Target, an ESX-1 secretion-associated protein from Actinomycetes (possibly one domain of it): MAHTGKEFGTDLYGLKQVANSDLPTVSAAYDSAVDKCASARDGVSGISGVPEQFVAEGGAVADKYQRAHDSVIGLLRKTRENLDETAEALNQAADQYAEDDRAAAARLQQLLDDRGTPKPE
Starting binder, a 70-residue minibinder: SPDRELVKELVALLSPEQRREYADAFEEVGEVPPDDPELLVLIAIFKLEAPGDDDEEEKEAAERILERYQ

Here is the predicted structure of the unmutated complex.
Amino acid sequence: MAHTGKEFGTDLYGLKQVANSDLPTVSAAYDSAVDKCASARDGVSGISGVPEQFVAEGGAVADKYQRAHDSVIGLLRKTRENLDETAEALNQAADQYAEDDRAAAARLQQLLDDRGTPKPE
Amino acid sequence: SPDRELVKELVALLSPEQRREYADAFEEVGEVPPDDPELLVLIAIFKLEAPGDDDEEEKEAAERILERYQ
């Protein structure tokens, strides 16, 4: 038997712990990293301290910097999104397992009731 | 690999302080997912270019990442 009531409940608790604690903690670290990288980018394009080579001749160097920086931020954000989607999928899987378990229990109780077996109080 | 050359251009344009800021940001994410080569390569490039203590073991690990995911 792949699952018993006790072992199945422990498996669901573990899935919920990963989905609602572990993955969101990692996701928050990615959000923090994005914020730090965005601050670094703003420092280059800000109102002071822009290196001379960044403003030279139509801003071609600054354009390269912006595209490279946006690629880095994009990768971090996509990873955060994937973590959040994984957490949601784990929650949905845990909820589906819990629903199937309750449905099986309800079906068994209905069969017991149909046979005249007294319902546990 | 996509954007590896673009990332190298970014690092070349950063000051030593800015390179350290990116390295610190990546350190906050801790271990990246094991099967995301783009993230591993990105972090490896920044570790090789970051100023600071000569951590030869960490730099060798970063070089192995770059060789693995060519």

The target site lies on helices and runs from T25 to T79. Much of it is greasy or aromatic: V26, Y30, V44, F54, V61, Y65, V72, L75 and L76. Small residues such as A29, A33, A40 and A68 leave room between them, and K36, R41, K64 and R67 add positive charge. The binder is built from three helices joined by loops. Everything below, structures and outcomes alike, is computed; no assay stands behind any of it. Each variant is compared with the baseline, meaning the best design so far.

The first variant makes one swap in the binder's helix 2, A to G at position 25. It is a poorer predicted binder than the starting design, which stays the baseline. Neither version has a trustworthy predicted placement on the target, so no contact can explain the result. A plausible general reason is that glycine makes a helix more flexible than alanine does.

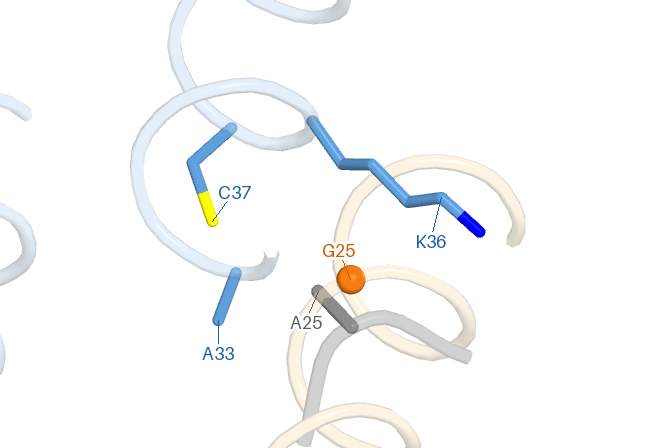
Close-up of A25G, with the old side chain gray, the new one orange and target residues A33, K36 and C37 blue. Each close-up shows one of several predicted models, with close polar atoms joined by dashes; some don't hold up in repeat predictions, and the text doesn't count them.

Next comes E to I at position 38, in the binder's helix 3. This variant too is a poorer predicted binder, and the baseline is unchanged. Again the model settles on no reliable placement before or after, so the contacts are silent. The swap trades a charged side chain for a greasy one, but how that matters here can't be read from the structure.

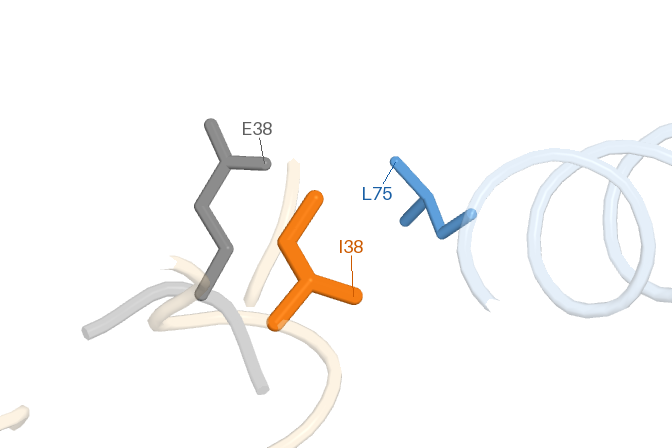
Close-up of E38I, with target residue L75 drawn.

The third variant makes four swaps: E to D at position 9 and L to I at position 13, both in helix 1; V to A at position 29 in helix 2; and P to N at position 33, in a loop. It is a far better predicted binder and becomes the baseline. The model now places the binder with confidence. D9 forms a salt bridge with the target's K64, I13 rests against F54 and Y65, and N33 sits on V26 and Y30 with a hydrogen bond to Y30. The binder's A29 only grazes the target's A29 and A33. Opposite charges at K64 and a polar partner for Y30 probably suit the site, but the four swaps arrive together, so none can claim the gain.

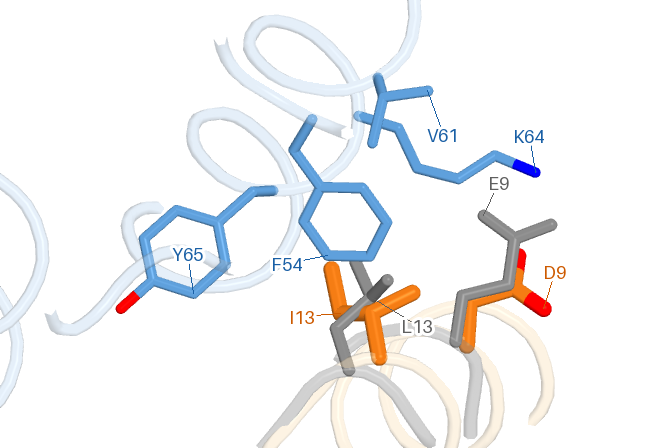
Close-up of L13I and E9D, with target residues F54, V61, K64 and Y65 drawn.

From that baseline, another variant swaps P to E at position 2 in the first loop, D to W at position 9 and L to Y at position 10 in helix 1, and V to I at position 32 in helix 2. The result is a far poorer predicted binder, so the baseline holds. In the baseline, P2 touches L75, D9 pairs with K64, L10 sits on Y65 and A68, and V32 on V26 and A29. In the variant the reliable placement is gone, and those contacts with it. Losing the negative charge opposite K64 may contribute, though the other three swaps could matter as much.

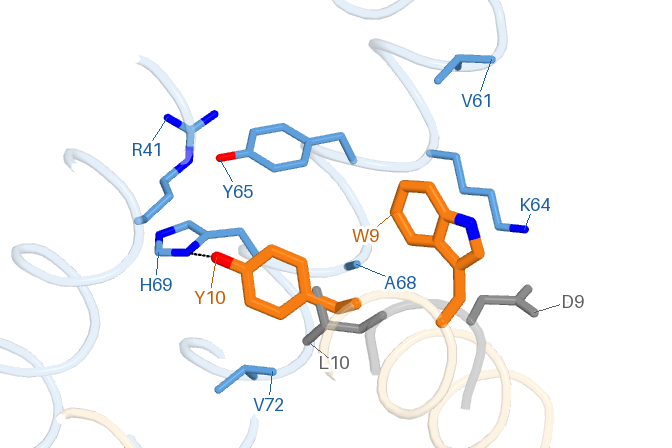
Close-up of L10Y and D9W, with target residues R41, V61, K64, Y65, A68, H69 and V72 drawn.

Now a single swap, L to V at position 39 in helix 3. It yields a poorer predicted binder, and the baseline stays. Both side chains rest on the target's Y30, so the main contact survives. Elsewhere, E28 gains a hydrogen bond to S32 and the binder's A29 reaches Y30, while F26 loses its contact with C37. Valine is smaller than leucine and probably covers Y30 less fully.

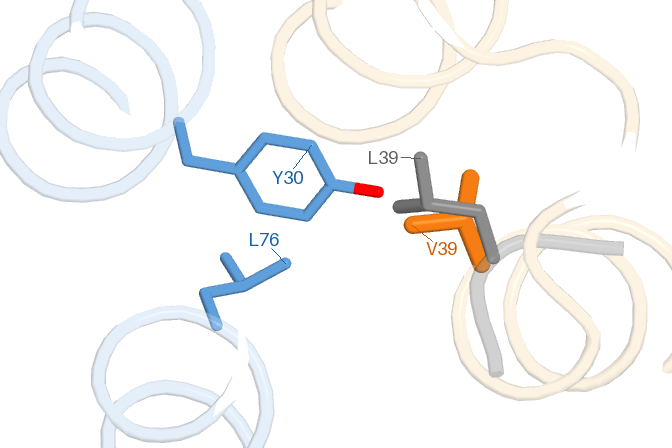
Close-up of L39V, with target residues Y30 and L76 drawn.

Position 18, in helix 2, changes from Q to T. The variant is a better predicted binder and takes over as the baseline. Both residues lie against the target's V44, so the list of contacts doesn't account for the gain. One possibility is that threonine, shorter and with a methyl group, suits a greasy neighbor better than a longer polar amide.

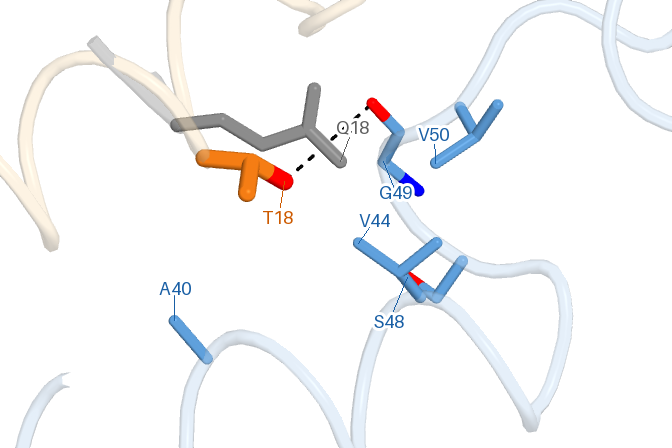
Close-up of Q18T, with target residues A40, V44, S48, G49 and V50 drawn.

One turn further along helix 2, E to A at position 21 gives a poorer predicted binder, and the baseline is kept. E21 lies over the target's A40; alanine makes only slight contact there. The binder's E38 also loses its touch on L75. The likely reason is size: the longer glutamate side chain covers A40, and alanine is too short to do the same.

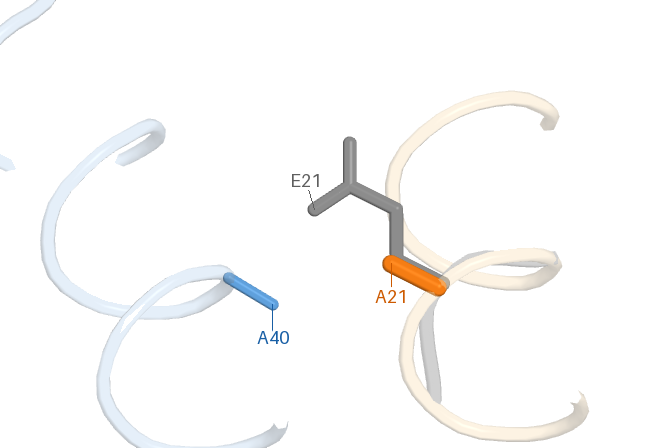
Close-up of E21A, with target residue A40 drawn.

Four swaps come together in the next variant: L to R at position 6 and D to E at position 9 in helix 1, with E to H at position 21 and E to K at position 28 in helix 2. This is a far poorer predicted binder, and the baseline doesn't move. There, L6 sits on R67 and A68, D9 pairs with K64, E21 covers A40, and E28 forms a salt bridge with K36. None of these is reliably placed afterward. Two swaps bring positive charge toward positive target residues, R at position 6 near R67 and K at position 28 near K36, and repulsion is a reasonable suspect. The variant can't say which swap does the damage.

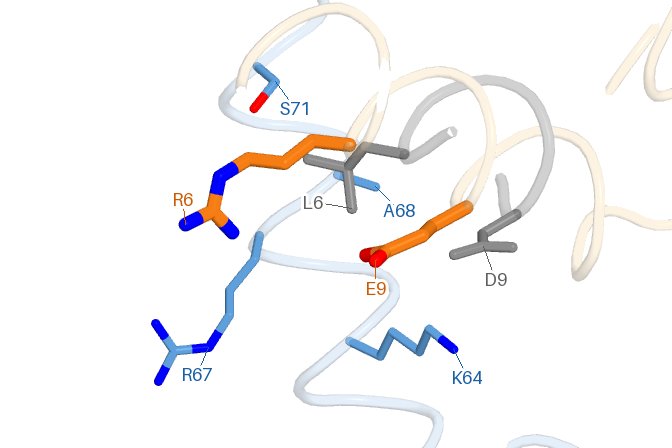
Close-up of L6R and D9E, with target residues K64, R67, A68 and S71 drawn.

Another foursome follows: I to D at position 13 in helix 1, and T to Q at position 18, Y to L at position 22 and A to V at position 29 in helix 2. The swaps at 18 and 29 restore the starting residues. Taken together they make a far poorer predicted binder, and the baseline remains. I13 is buried among F54, V61, K64 and Y65, and Y22 rests on C37, A40 and H69 while hydrogen-bonding to Y65 and H69. T18 touches V44, and A29 has only marginal contact. The variant has no dependable placement. A charged aspartate fits poorly in a mostly greasy pocket, and leucine can't make tyrosine's hydrogen bonds; either could be costly, but neither is isolated.

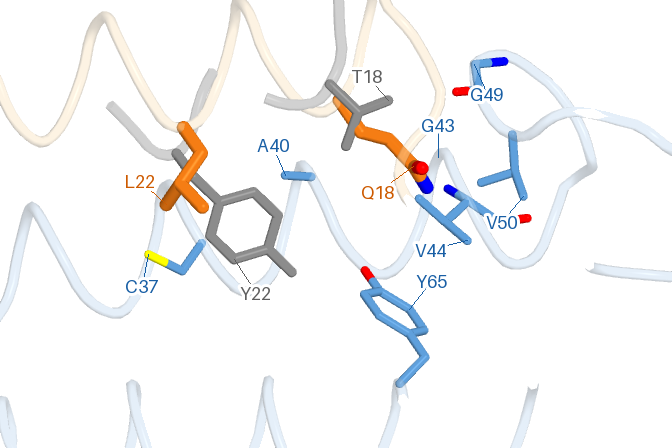
Close-up of Y22L and T18Q, the variant laid onto the earlier design's pose, with target residues C37, A40, G43, V44, G49, V50 and Y65 drawn.

Consider a pair of swaps, A to G at position 12 in helix 1 and E to Q at position 28 in helix 2. The pair is a poorer predicted binder, so the baseline stands. Position 12 has no lasting contact with the target in either version. At position 28, the salt bridge between E28 and the target's K36 gives way to a hydrogen bond from Q28, which still lies against K36. Losing the charge attraction may weaken the modelled interface, but the glycine in helix 1 could also be to blame.

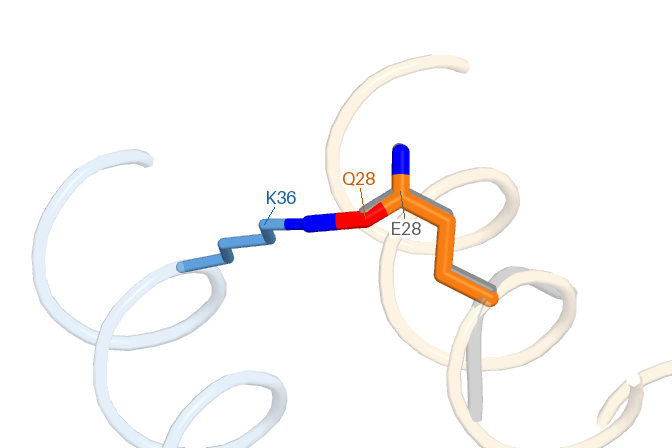
Close-up of E28Q, with target residue K36 drawn.

A lone swap in helix 1, L to K at position 10, makes a far poorer predicted binder, and the baseline is unchanged. L10 rests on the target's Y65 and A68, and with lysine the model loses its confident placement altogether. Because nothing else changes, the loss belongs to this swap. The likely cause is a positive charge replacing a greasy side chain, in a stretch where the target already has K64 and R67.

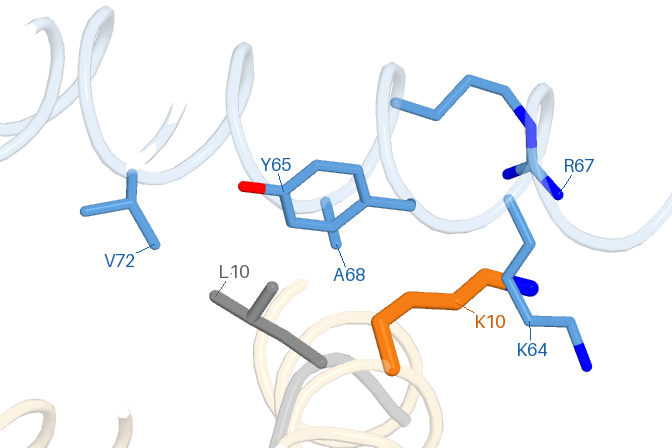
Close-up of L10K, the variant laid onto the earlier design's pose, with target residues K64, Y65, R67, A68 and V72 drawn.

Back at position 12 in helix 1, A becomes S. As a predicted binder the variant is about equal to the baseline, which is retained. Neither residue keeps a contact with the target, and a small change away from the interface would be expected to matter little.

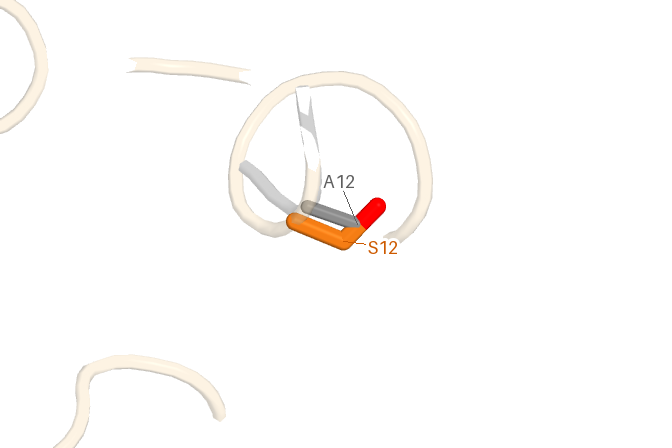
Close-up of A12S, where no target residue is close enough to be drawn.

Two swaps come next, P to V at position 2 in the first loop and E to N at position 38 in helix 3. Together they give a better predicted binder, which becomes the new baseline. V2 keeps the contact with L75 that P2 had, while N38 has only a faint hold on L75 and T79, where E38 sat squarely on L75. The contacts therefore don't explain the gain. It may help to move a charge away from greasy L75, but the two swaps aren't separated.

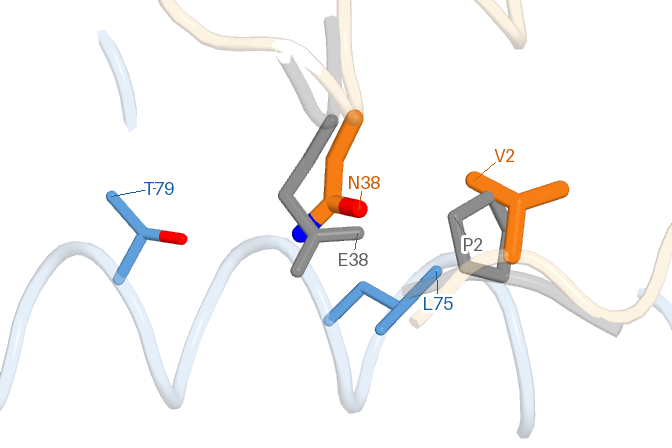
Close-up of E38N and P2V, with target residues L75 and T79 drawn.

On this baseline, L to Q at position 14, in the loop after helix 1, is paired with F to W at position 26 in helix 2. The variant is a far poorer predicted binder, and the baseline holds. Q14 still rests on Y65, as L14 did. W26 keeps V72 but loses C37, which F26 also touches. Tryptophan's bulk may fit badly here, though the polar glutamine could share the blame.

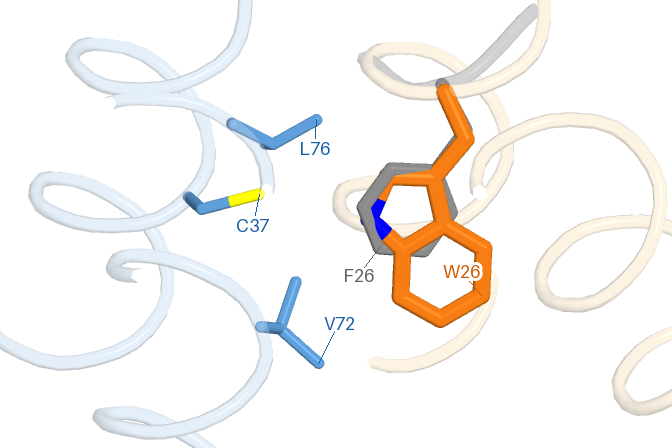
Close-up of F26W, with target residues C37, V72 and L76 drawn.

Position 14 changes again, L to A this time, along with E to A at position 21 in helix 2. The outcome is a predicted binder about as good as the baseline, which stays in place. Both alanines make only light contact, A14 with Y65 and A21 with A40. T18 gains A40, while Y22 loses its hydrogen bond to Y65 and L42 its contact with V72. E to A at position 21 does worse alone, but on an earlier baseline, so it is unclear whether the swap at 14 compensates or the changed background does.

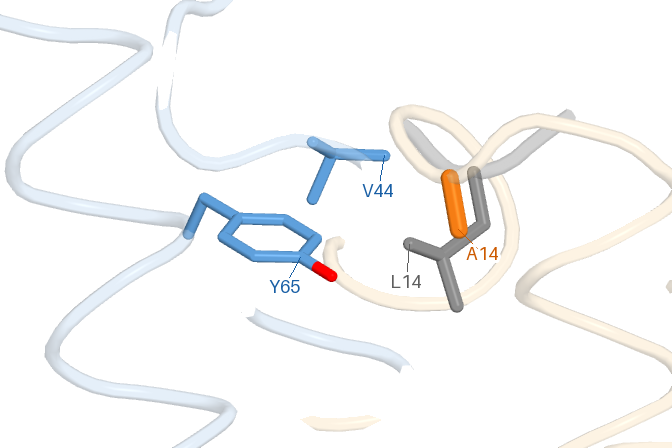
Close-up of L14A, with target residues V44 and Y65 drawn.

The same E to A at position 21 now joins A to G at position 25, one turn along helix 2. This pair is a far poorer predicted binder, and the baseline is kept. A21 still rests on A40, but G25 only skims A33 and K36, where A25 sits firmly. F26 picks up L76. Glycine offers no side chain for the contact and may loosen the helix, which makes it a fair suspect, though not a proven one.

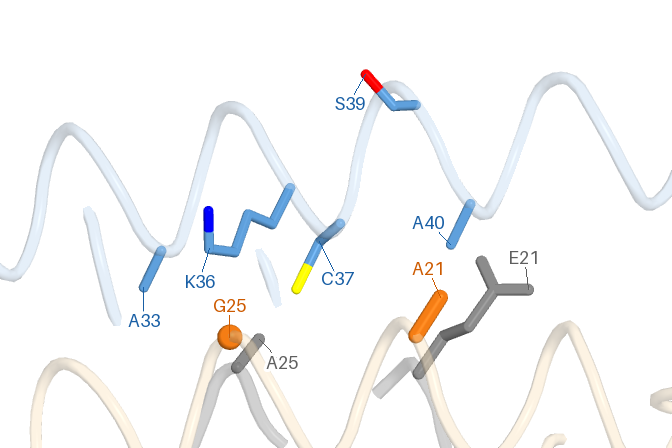
Close-up of A25G and E21A, with target residues A33, K36, C37, S39 and A40 drawn.

Finally, one variant combines D to S at position 9 in helix 1, E to M at position 21 and A to Q at position 25 in helix 2, and D to E at position 36 in a loop. It is a far poorer predicted binder, and the baseline stands. The baseline's D9 pairs with K64, E21 covers A40, A25 fits against A33 and K36, and D36 hydrogen-bonds to Y30. None of these contacts is dependable in the variant. Serine can't supply the charge that K64 meets in D9, and glutamine is much larger than alanine; which swap matters most stays open.

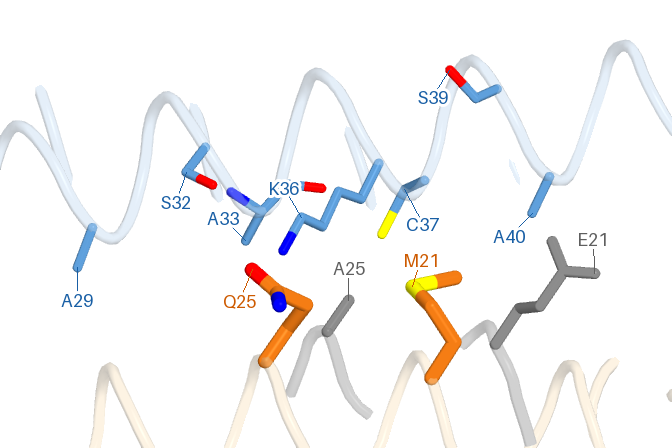
Close-up of A25Q and E21M, with target residues A29, S32, A33, K36, C37, S39 and A40 drawn.

The baseline left standing is the best design overall, and a far better predicted binder than the start: SVDRELVKDLVAILSPETRREYADAFEEAGEVNPDDPNLLVLIAIFKLEAPGDDDEEEKEAAERILERYQ

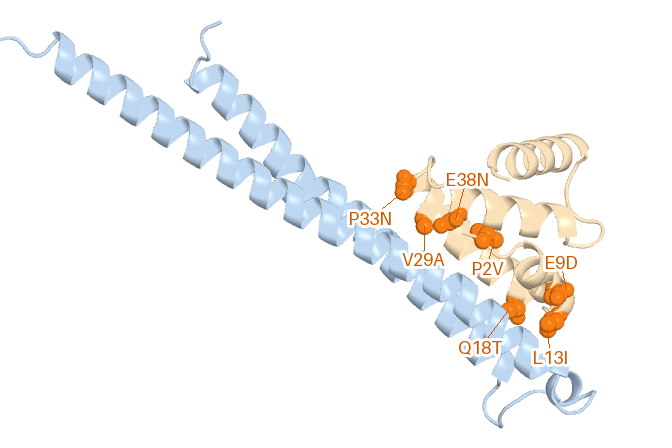
The whole final complex, target pale blue and binder pale orange, with the side chains that differ from the start as orange spheres.

What does this target want from a binder? On helix 1, the predictions favor greasy side chains at positions 6, 10 and 13, facing R67 and A68, Y65 and A68, and F54, V61 and Y65 respectively. The evidence is clearest at position 10, where lysine alone undoes the modelled interface. Between them, D9 gives K64 an opposite charge; every other residue tried there after the interface forms comes with a far poorer result, though always alongside other swaps.

On helix 2, the predictions favor a compact T18 beside V44 and a small A25 against A33 and K36, with glycine and glutamine both doing badly there. Y22 and F26 supply aromatic contacts around C37, H69 and V72, and E28 answers K36 with negative charge. Glutamate at 21 looks useful over A40, but less firmly, since its loss costs little in one pairing. Around Y30, the design uses N33 and D36 for hydrogen bonds and L39 for greasy cover, where the smaller valine does worse.

The things to avoid are positive charge facing K36, K64 or R67, charge in the pocket around F54, and glycine within the helices. Position 12, away from the interface, tolerates serine. Where swaps came together, these lessons remain leads, best tested one swap at a time.